The bacterial small ribosomal subunit protein uS15 confronts a binder with mixed chemistry. Along its helices, aliphatic and aromatic side chains lie among glutamines, arginines and a glutamate, and the site runs on into a basic C-terminal tail. A nanobody (VHH) has to cover nonpolar surface here without leaving polar groups buried and unpaired.

The target sequence is: MAITPDQKKQLIESYRRDDTDTGSPEVQVAILTTRIEYLTRHFQTHSKDHGSRRGLLQLVGQRRRLLKYLRNTDAGRYQTLIGRLGLRR

The starting nanobody is: EVQLVESGGGLVQPGGSLTLSCAASGFTDSSGAMAWYRQAPGKKRELVAYITSLGITNYMDSVKGRFTISRDNAKNSVYLQMNSLRAEDTAVYYCAKVIVDDDDDEVALYDYWGQGTLVTVSS

Modelled complex:
């Protein structure tokens, strides 16, 4: 099941930097992380779905680039975000 | 040595409740979705519920409103609260976790499964 509008709103609410933020690295990474985890679970039961595998690789790449950008431009925000995501480094 | 260990299974009457627990150890971080699957005798293993690392949940239709999945990232544990149990909920319940290894050049997926805990719903 893909992320629902209500679930997306929940993520934006939780990760936004202020009331007007809908697109910061933090918000984007949170949405990407949820989509990635949906696809990895979906792929576990639909291993021959090559379209889903391509989509997964694209999302992981997008998240990696955003995290690298944040790390390079604001290490404090980066550390806070990876702590919230449960990622090492 | 990565481990997922389920507990909390047992015999319960229809309409009763159980809480399943899954403790994850040996993982380097708390990322990745965690899920409960179940397998009844003679049937295929089916997804019951999952919860993402950020707390987004999803349930199979037959358990919505009766089961609640939750996660404690500090304890690296996932739980399944099962209420209003029915005979068709009888199964071995498995905890599962998927890790995405995002190396520079490659993305790899690793699946981890617990040993299972038996839930029997019988009058």
């Amino acid at each position: 099941m893909a992320i629902t509008p209500d679930q997306k709103k929940q993520l934006i609410e939780s990760y936004r930097r202020d009331d007007t933020d809908t697109g910061s690295p933090e918000v984007q990474v949170a949405i990407l992380t949820t989509r990635i985890e949906y696809l990895t679970r979906h792929f576990q039961t639909h291993s021959k779905d090559h379209g889903s595998r391509r989509g997964l690789l694209q999302l992981v790449g997008q998240r990696r680039r955003l995290l690298k950008y944040l790390r390079n431009t604001d290490a404090g925000r980066y550390q806070t975000l990876i702590g919230r995501l449960g990622l090492r480094r | 040595e990565v481990q997922l260990v389920e507990s909390g299974g047992g015999l319960v009457q229809p309409g009763g409740s159980l809480t399943l627990s899954c403790a994850a150890s040996g993982f380097t971080d708390s990322s990745g979705a965690m899920a409960w699957y179940r397998q009844a005798p003679g049937k295929k293993r089916e997804l019951v519920a999952y919860i993402t690392s950020l707390g987004i949940t999803n349930y199979m239709d037959s358990v919505k409103g009766r089961f609640t999945i939750s996660r404690d990232n500090a304890k690296n544990s996932v739980y399944l609260q099962m209420n209003s149990l029915r005979a068709e909920d009888t199964a071995v319940y498995y905890c599962a976790k998927v890790i995405v290894d995002d190396d520079d050049d490659e993305v790899a997926l690793y699946d981890y499964w617990g040993q299972g805990t038996l839930v029997t719903v019988s009058s």

The structures and all effects on binding are a prediction model's plausible estimates, and none has been measured. Numbering runs sequentially along each chain and follows no antibody scheme. Swaps are always in the binder, and the residues they are said to touch belong to the target.

The first variant is G32R+N58Y. In CDR1, the backbone of Gly32 hydrogen-bonds to target Glu37, while Asn58 in CDR2 only grazes Met1. The pair is predicted to destabilize the complex, so the starting sequence remains the working design. Tyr58 reaches target Ala2 and Tyr38, but Arg32 finds no lasting partner, and the lost backbone bond may outweigh the added packing.

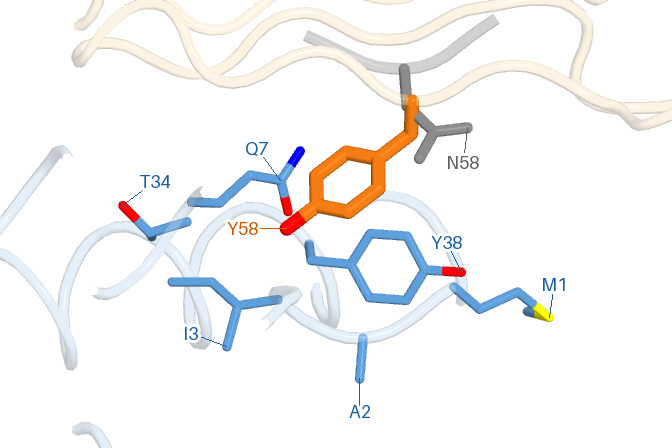
N58Y near target Met1, Ala2 and Tyr38, with the old side chain gray, the new one orange and target residues blue. Dashes in these pictures mark polar contacts in a single prediction; a bond that most other predictions lack is treated as absent in the text.

Next comes T52V+I56F+V98L. In CDR2, Thr52 rests on target Glu37 and Ile56 on Gln7, Leu11 and Thr34; in CDR3, Val98 meets Thr40 and Gln44. Predicted affinity increases, and this becomes the working design. Val52 adds target Tyr38, Phe56 adds Gln10, and Leu98 keeps the same partners. Broader nonpolar coverage probably repays the loss of a backbone bond from binder Thr57 to target Gln7, although no single swap can take the credit.

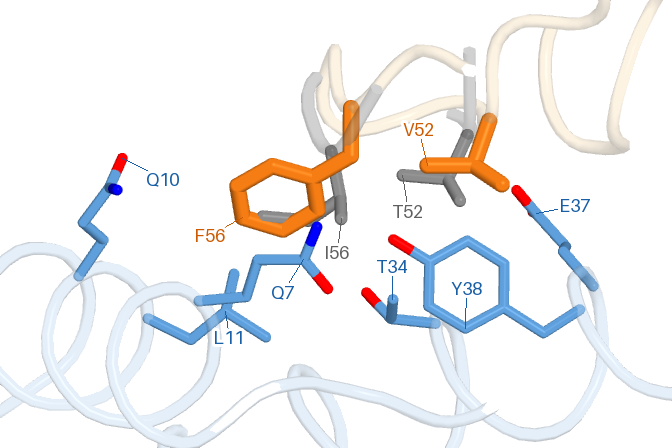
I56F and T52V with target Gln7, Gln10, Leu11, Thr34, Glu37 and Tyr38.

V52T+L54G changes Val52, which lies against target Glu37 and Tyr38, and Leu54, which sits among Leu11, Tyr15, Ala30 and Leu85. This is expected to be a much weaker binder. Thr52 retains both neighbours, whereas Gly54 merely brushes Glu37. The likeliest cost is the hydrophobic pocket left empty by removing the leucine side chain.

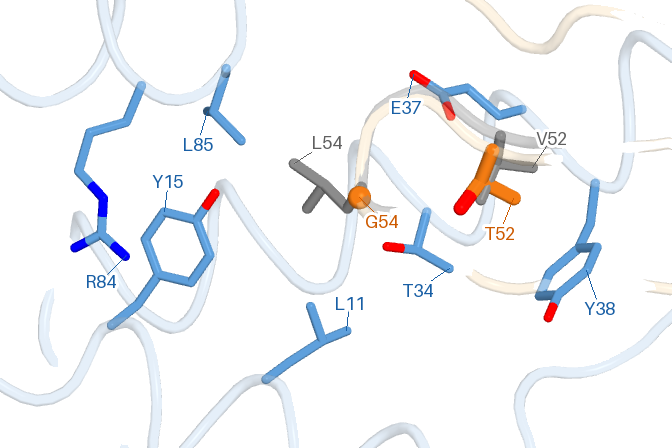
L54G and V52T with target Leu11, Tyr15, Glu37, Tyr38 and Leu85.

In V52Y+E106W, aromatic rings replace the same valine beside target Glu37 and Tyr38, and CDR3's Glu106, which has no persistent contact. The combination is predicted to be damaging. Trp106 finds no partner either. Tyr52 extends to target Thr34, but binder Tyr50 loses Tyr38 and binder Asn58 loses Met1, which suggests that the new ring crowds its neighbours.

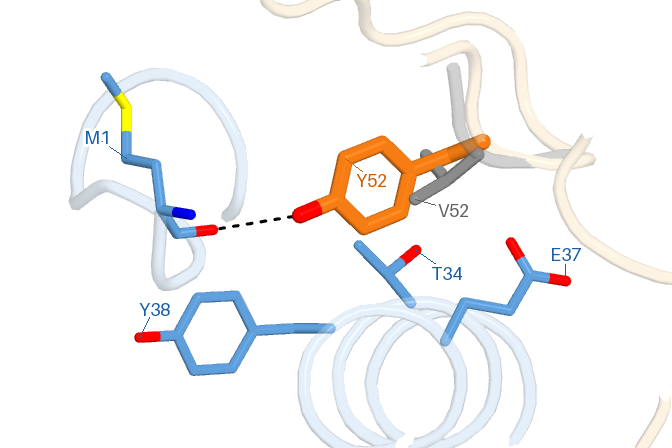
V52Y with target Met1, Thr34, Glu37 and Tyr38.

D102W acts alone on a CDR3 aspartate that touches target Val60 and hydrogen-bonds through its backbone to Arg64. The swap is predicted to be tolerated, with no real gain, and is not kept. The indole lies against both Val60 and Arg64, apparently trading a hydrogen bond for packing of similar worth.

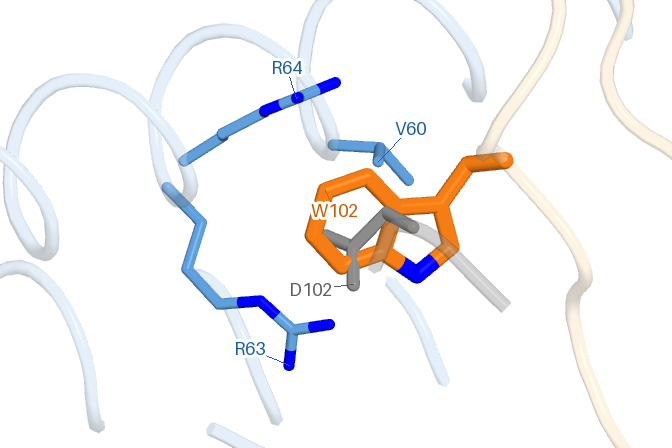
D102W with target Val60, Arg63 and Arg64.

D29Y+F56T+L98S involves all three loops. Asp29 lies along target Gly86, Leu87 and Arg88, bonding to the Arg88 backbone; Phe56 covers the patch around Leu11; and Leu98 contacts Thr40 and Gln44. Predicted affinity decreases sharply. The nanobody can no longer be placed reliably, so there are no new contacts to interpret. Shrinking two hydrophobic side chains to small polar ones is a plausible cause, but the swaps cannot be separated.

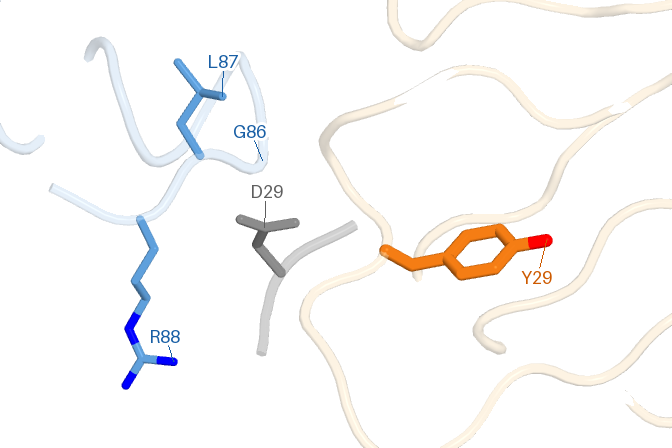
D29Y, with the variant laid onto the earlier design's pose, beside target Gly86, Leu87 and Arg88.

A33T enlarges a CDR1 alanine that only just reaches target Glu37. It is predicted to stabilize the complex and joins the working design. Thr33 makes no more than glancing contact with Glu37 and Arg41. A small hydroxyl-bearing residue may suit these charged surroundings, though the contacts do not really explain the gain.

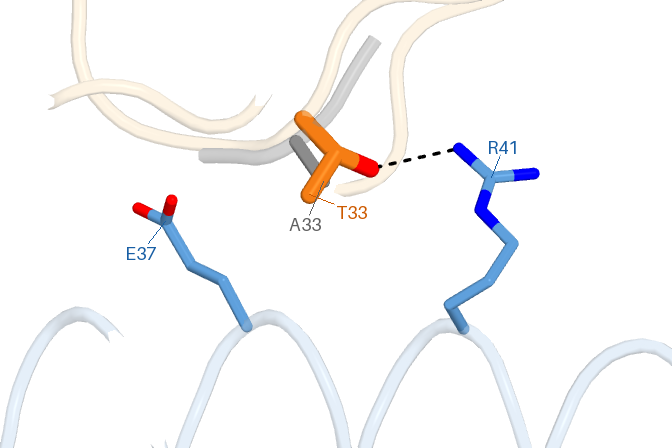
A33T with target Glu37 and Arg41.

T28M+S53E+L109Y alters Thr28, which hydrogen-bonds to target Arg88; Ser53, which holds Glu37 through both backbone and side chain; and Leu109, which nestles against Thr40, Phe43 and Leu56. The set is predicted to be severely damaging, and no trustworthy binding arrangement emerges. Glu53 would bring a negative charge up to target Glu37, and Tyr109 may be too large for its site, but neither explanation is tested alone.

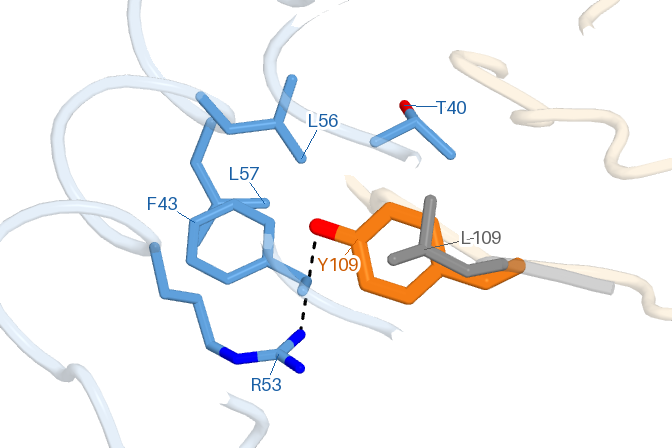
L109Y with target Thr40, Phe43, Arg53, Leu56 and Leu57.

L54P changes only the leucine in the pocket formed by target Leu11, Tyr15, Ala30 and Leu85. A far weaker binder is expected. Proline keeps just the Leu11 contact. Its ring may also strain the loop, but the simplest reading, which fits glycine too, is that it cannot reach far enough to fill the pocket.

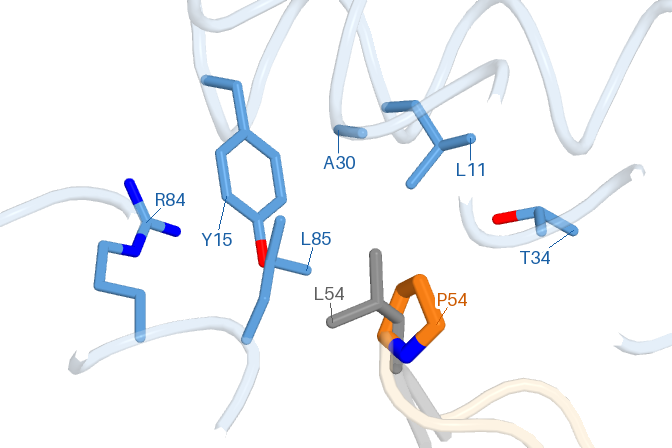
L54P with target Leu11, Tyr15, Ala30 and Leu85.

L54E+N58S+D103Q replaces that leucine together with Asn58, now resting on target Met1, and Asp103, which forms salt bridges with Arg88 and Arg89. Predicted affinity decreases. Glu54 still touches Leu11 and Tyr15 and hydrogen-bonds to the latter, while Ser58 and Gln103 make only marginal contacts. Glutamate's methylenes may partly stand in for leucine, but a charge in the pocket and the lost salt bridges could both be costly.

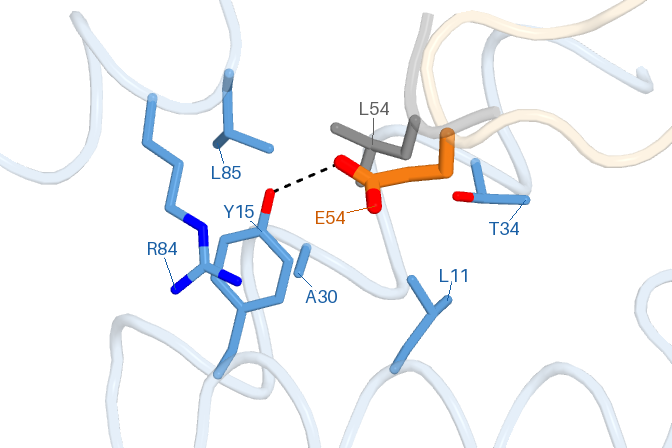
L54E with target Leu11, Tyr15, Ala30 and Leu85.

Y50T exchanges the CDR2 tyrosine that lies against target Tyr38 and Arg41. The swap is predicted to destabilize the complex. Thr50 hydrogen-bonds to Arg41, and binder Thr33 to Glu37, but the ring's packing is gone, as are the bonds from binder Gly32 to target Glu37 and from binder Tyr37 to target Arg41. New polar contacts seem a poor substitute for an aromatic face here.

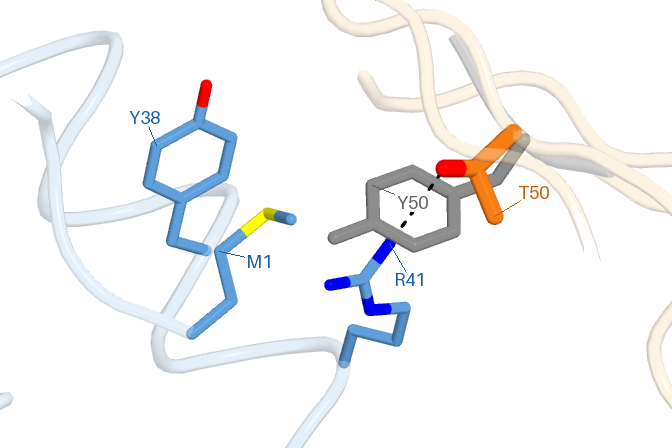
Y50T with target Met1, Tyr38 and Arg41.

D29E lengthens the acid lying along target Gly86, Leu87 and Arg88. Predicted affinity is essentially unchanged, and the aspartate stays. Glu29 gives up that packing for a hydrogen bond to the Arg88 backbone, presumably an even exchange.

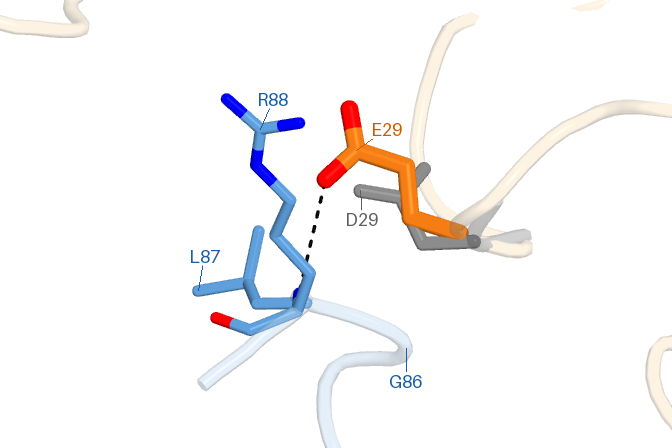
D29E with target Gly86, Leu87 and Arg88.

Next door, S30R replaces a serine whose main chain pairs with that of target Gly86. This is predicted to be tolerated, without enough benefit to be adopted. Arg30 preserves the pairing, leans on Gly86 and bonds to the Gly83 backbone, while binder Asp29 loses its Gly86 contact. An interaction made through the main chain probably leaves some freedom in the side chain.

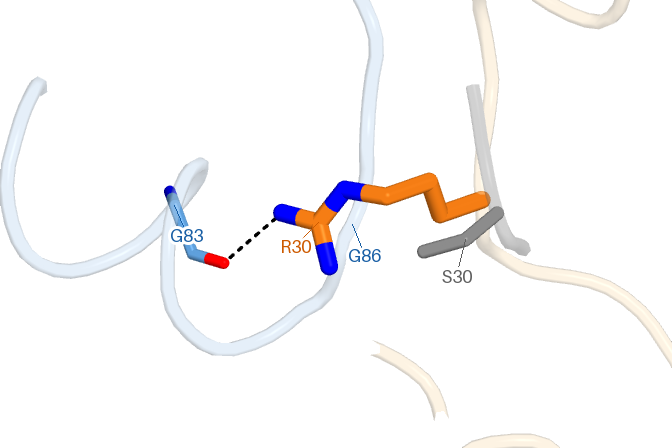
S30R with target Gly83 and Gly86.

Y50M+F56L puts flexible hydrophobic residues in place of Tyr50, on target Tyr38 and Arg41, and Phe56, on Gln7, Gln10, Leu11 and Thr34. The pair is predicted to destabilize the complex greatly. Met50 keeps the same partners, but Leu56 no longer reaches Gln10 or Thr34, and binder Ser30, Gly32 and Tyr37 lose hydrogen bonds to the target. The rings may help seat the whole nanobody in a way that hydrophobicity alone does not.

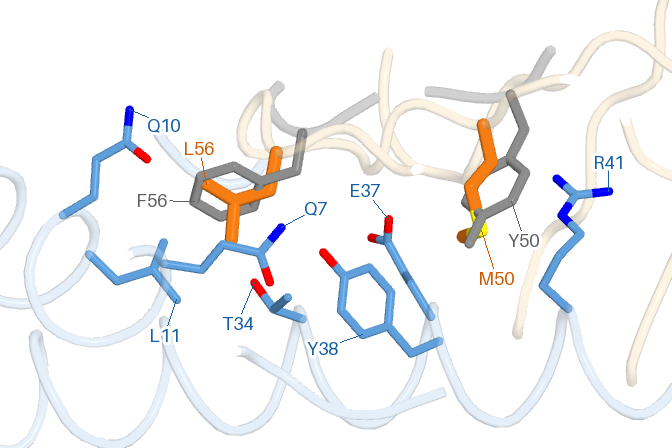
F56L and Y50M with target Gln7, Gln10, Leu11, Thr34, Tyr38 and Arg41.

G32A+V52Y changes the glycine whose backbone bonds to target Glu37 and the valine beside Glu37 and Tyr38. Predicted affinity decreases steeply. Ala32 loses the bond, and Tyr52 again reaches Thr34 while binder Tyr50 loses hold of target Tyr38. That repeated pattern points to crowding at position 52, and the new methyl at 32 may add to the problem.

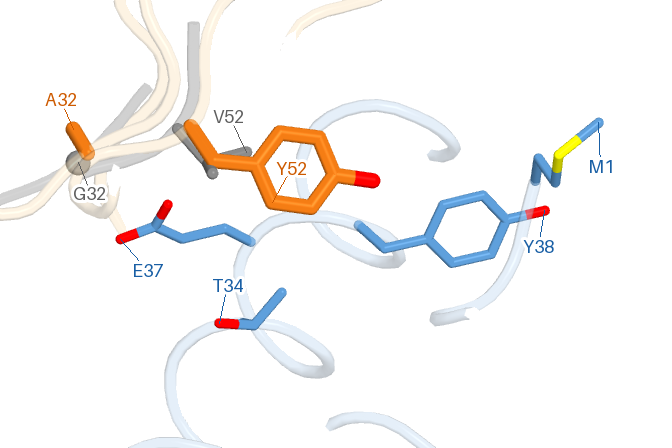
V52Y and G32A with target Met1, Thr34, Glu37 and Tyr38.

D29Y+L109I alters Asp29, along target Gly86 to Arg88, and Leu109, against Thr40, Phe43 and Leu56. The combination is predicted to be advantageous and becomes the working design. Tyr29 lies on Leu87 and Arg88, and Ile109 keeps the leucine's partners. Binder Ser31 gains packing and a further hydrogen bond at target Gly86, and binder Thr33 now bonds to Glu37. A better seated CDR1 could account for the gain, though either swap may be responsible.

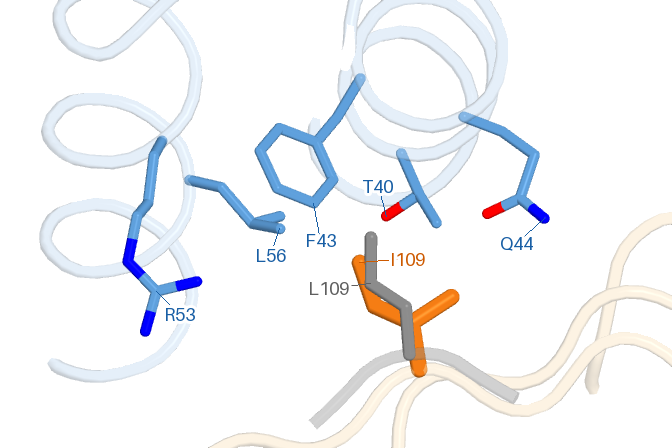
L109I with target Thr40, Phe43, Gln44 and Leu56.

D102Q neutralizes the aspartate that touches target Val60 and makes a backbone bond to Arg64. The variant is expected to bind about equally well and is not carried forward. Gln102 stays on Val60 without the Arg64 bond. As with tryptophan, this suggests that neither the charge nor that bond is essential.

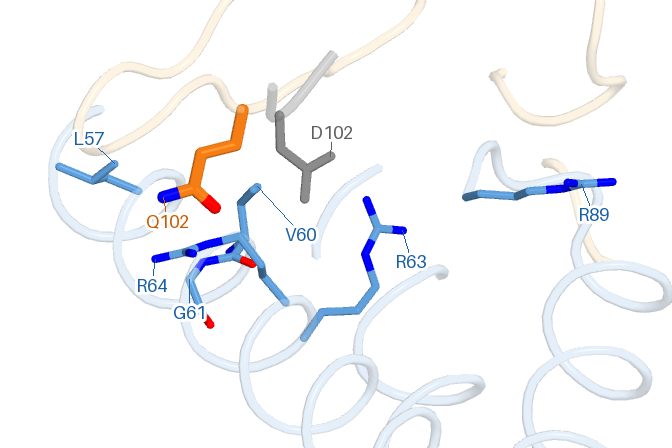
D102Q with target Leu57, Val60 and Arg64.

T33S+F56T+I109L changes Thr33, bonded to target Glu37; Phe56, spread over Gln7, Gln10, Leu11 and Thr34; and Ile109, on Thr40, Phe43 and Leu56. The result is expected to be a much weaker binder. Ser33 bonds to Arg41 instead, Leu109 misses Leu56, and Thr56 retains only Gln7. Uncovering the patch beneath the phenyl ring is probably a major cost, consistent with the other variants that remove it.

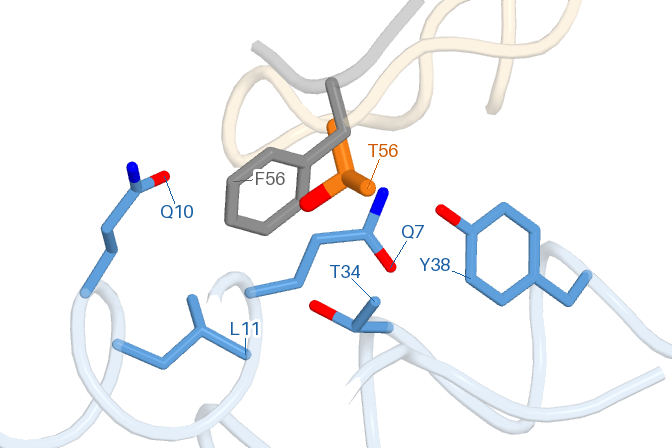
F56T with target Gln7, Gln10, Leu11 and Thr34.

The best design overall carries D29Y+A33T+T52V+I56F+V98L+L109I. Its interface is modelled with confidence, and it is expected to be a much stronger binder than the starting nanobody.

Its sequence is: EVQLVESGGGLVQPGGSLTLSCAASGFTYSSGTMAWYRQAPGKKRELVAYIVSLGFTNYMDSVKGRFTISRDNAKNSVYLQMNSLRAEDTAVYYCAKLIVDDDDDEVAIYDYWGQGTLVTVSS

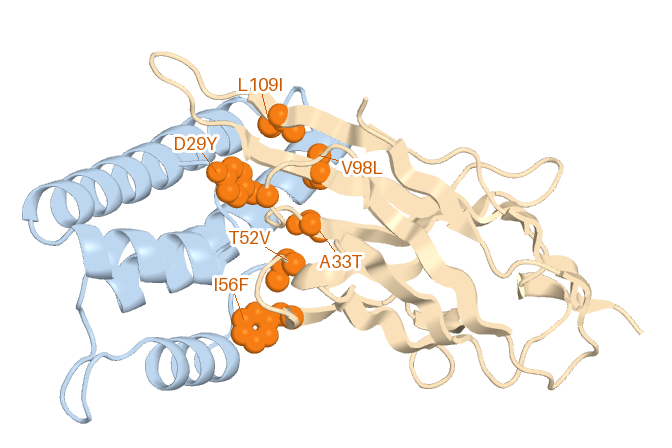
The final complex, with the target pale blue, the binder pale orange and side chains that differ from the start shown as orange spheres.

Against this target, the predictions favor a closely fitted, largely hydrophobic CDR2. Binder position 54 does best with leucine filling the pocket of target Leu11, Tyr15, Ala30 and Leu85. Aromatic rings are preferred at 50, against target Tyr38 and Arg41, and at 56, over Gln7, Gln10, Leu11 and Thr34, with a compact valine at 52. The evidence for 50 and 54 includes single swaps, while that for 52 and 56 comes only from combinations.

Around target Glu37, the favored binder residues are small and neutral: glycine at 32, and hydrogen-bonding threonine and serine at 33 and 53. In CDR3, the best model uses aliphatic side chains at 98, 100, 107 and 109 to cover the helical surface around target Thr40, Phe43, Leu56 and Val60. It holds the target's tail through backbone bonds from binder residues 30 and 31 to Gly86, with binder Tyr29 alongside and binder Asp101 paired with Arg88. Binder positions 29, 30 and 102 accept varied chemistry.

The predictions argue against shortening or charging residue 54, removing the rings at 50 and 56, and adding bulk at 32 or beyond valine at 52. More tentatively, they also disfavor an acid at 53, a small polar residue at 98 and a large aromatic at 109.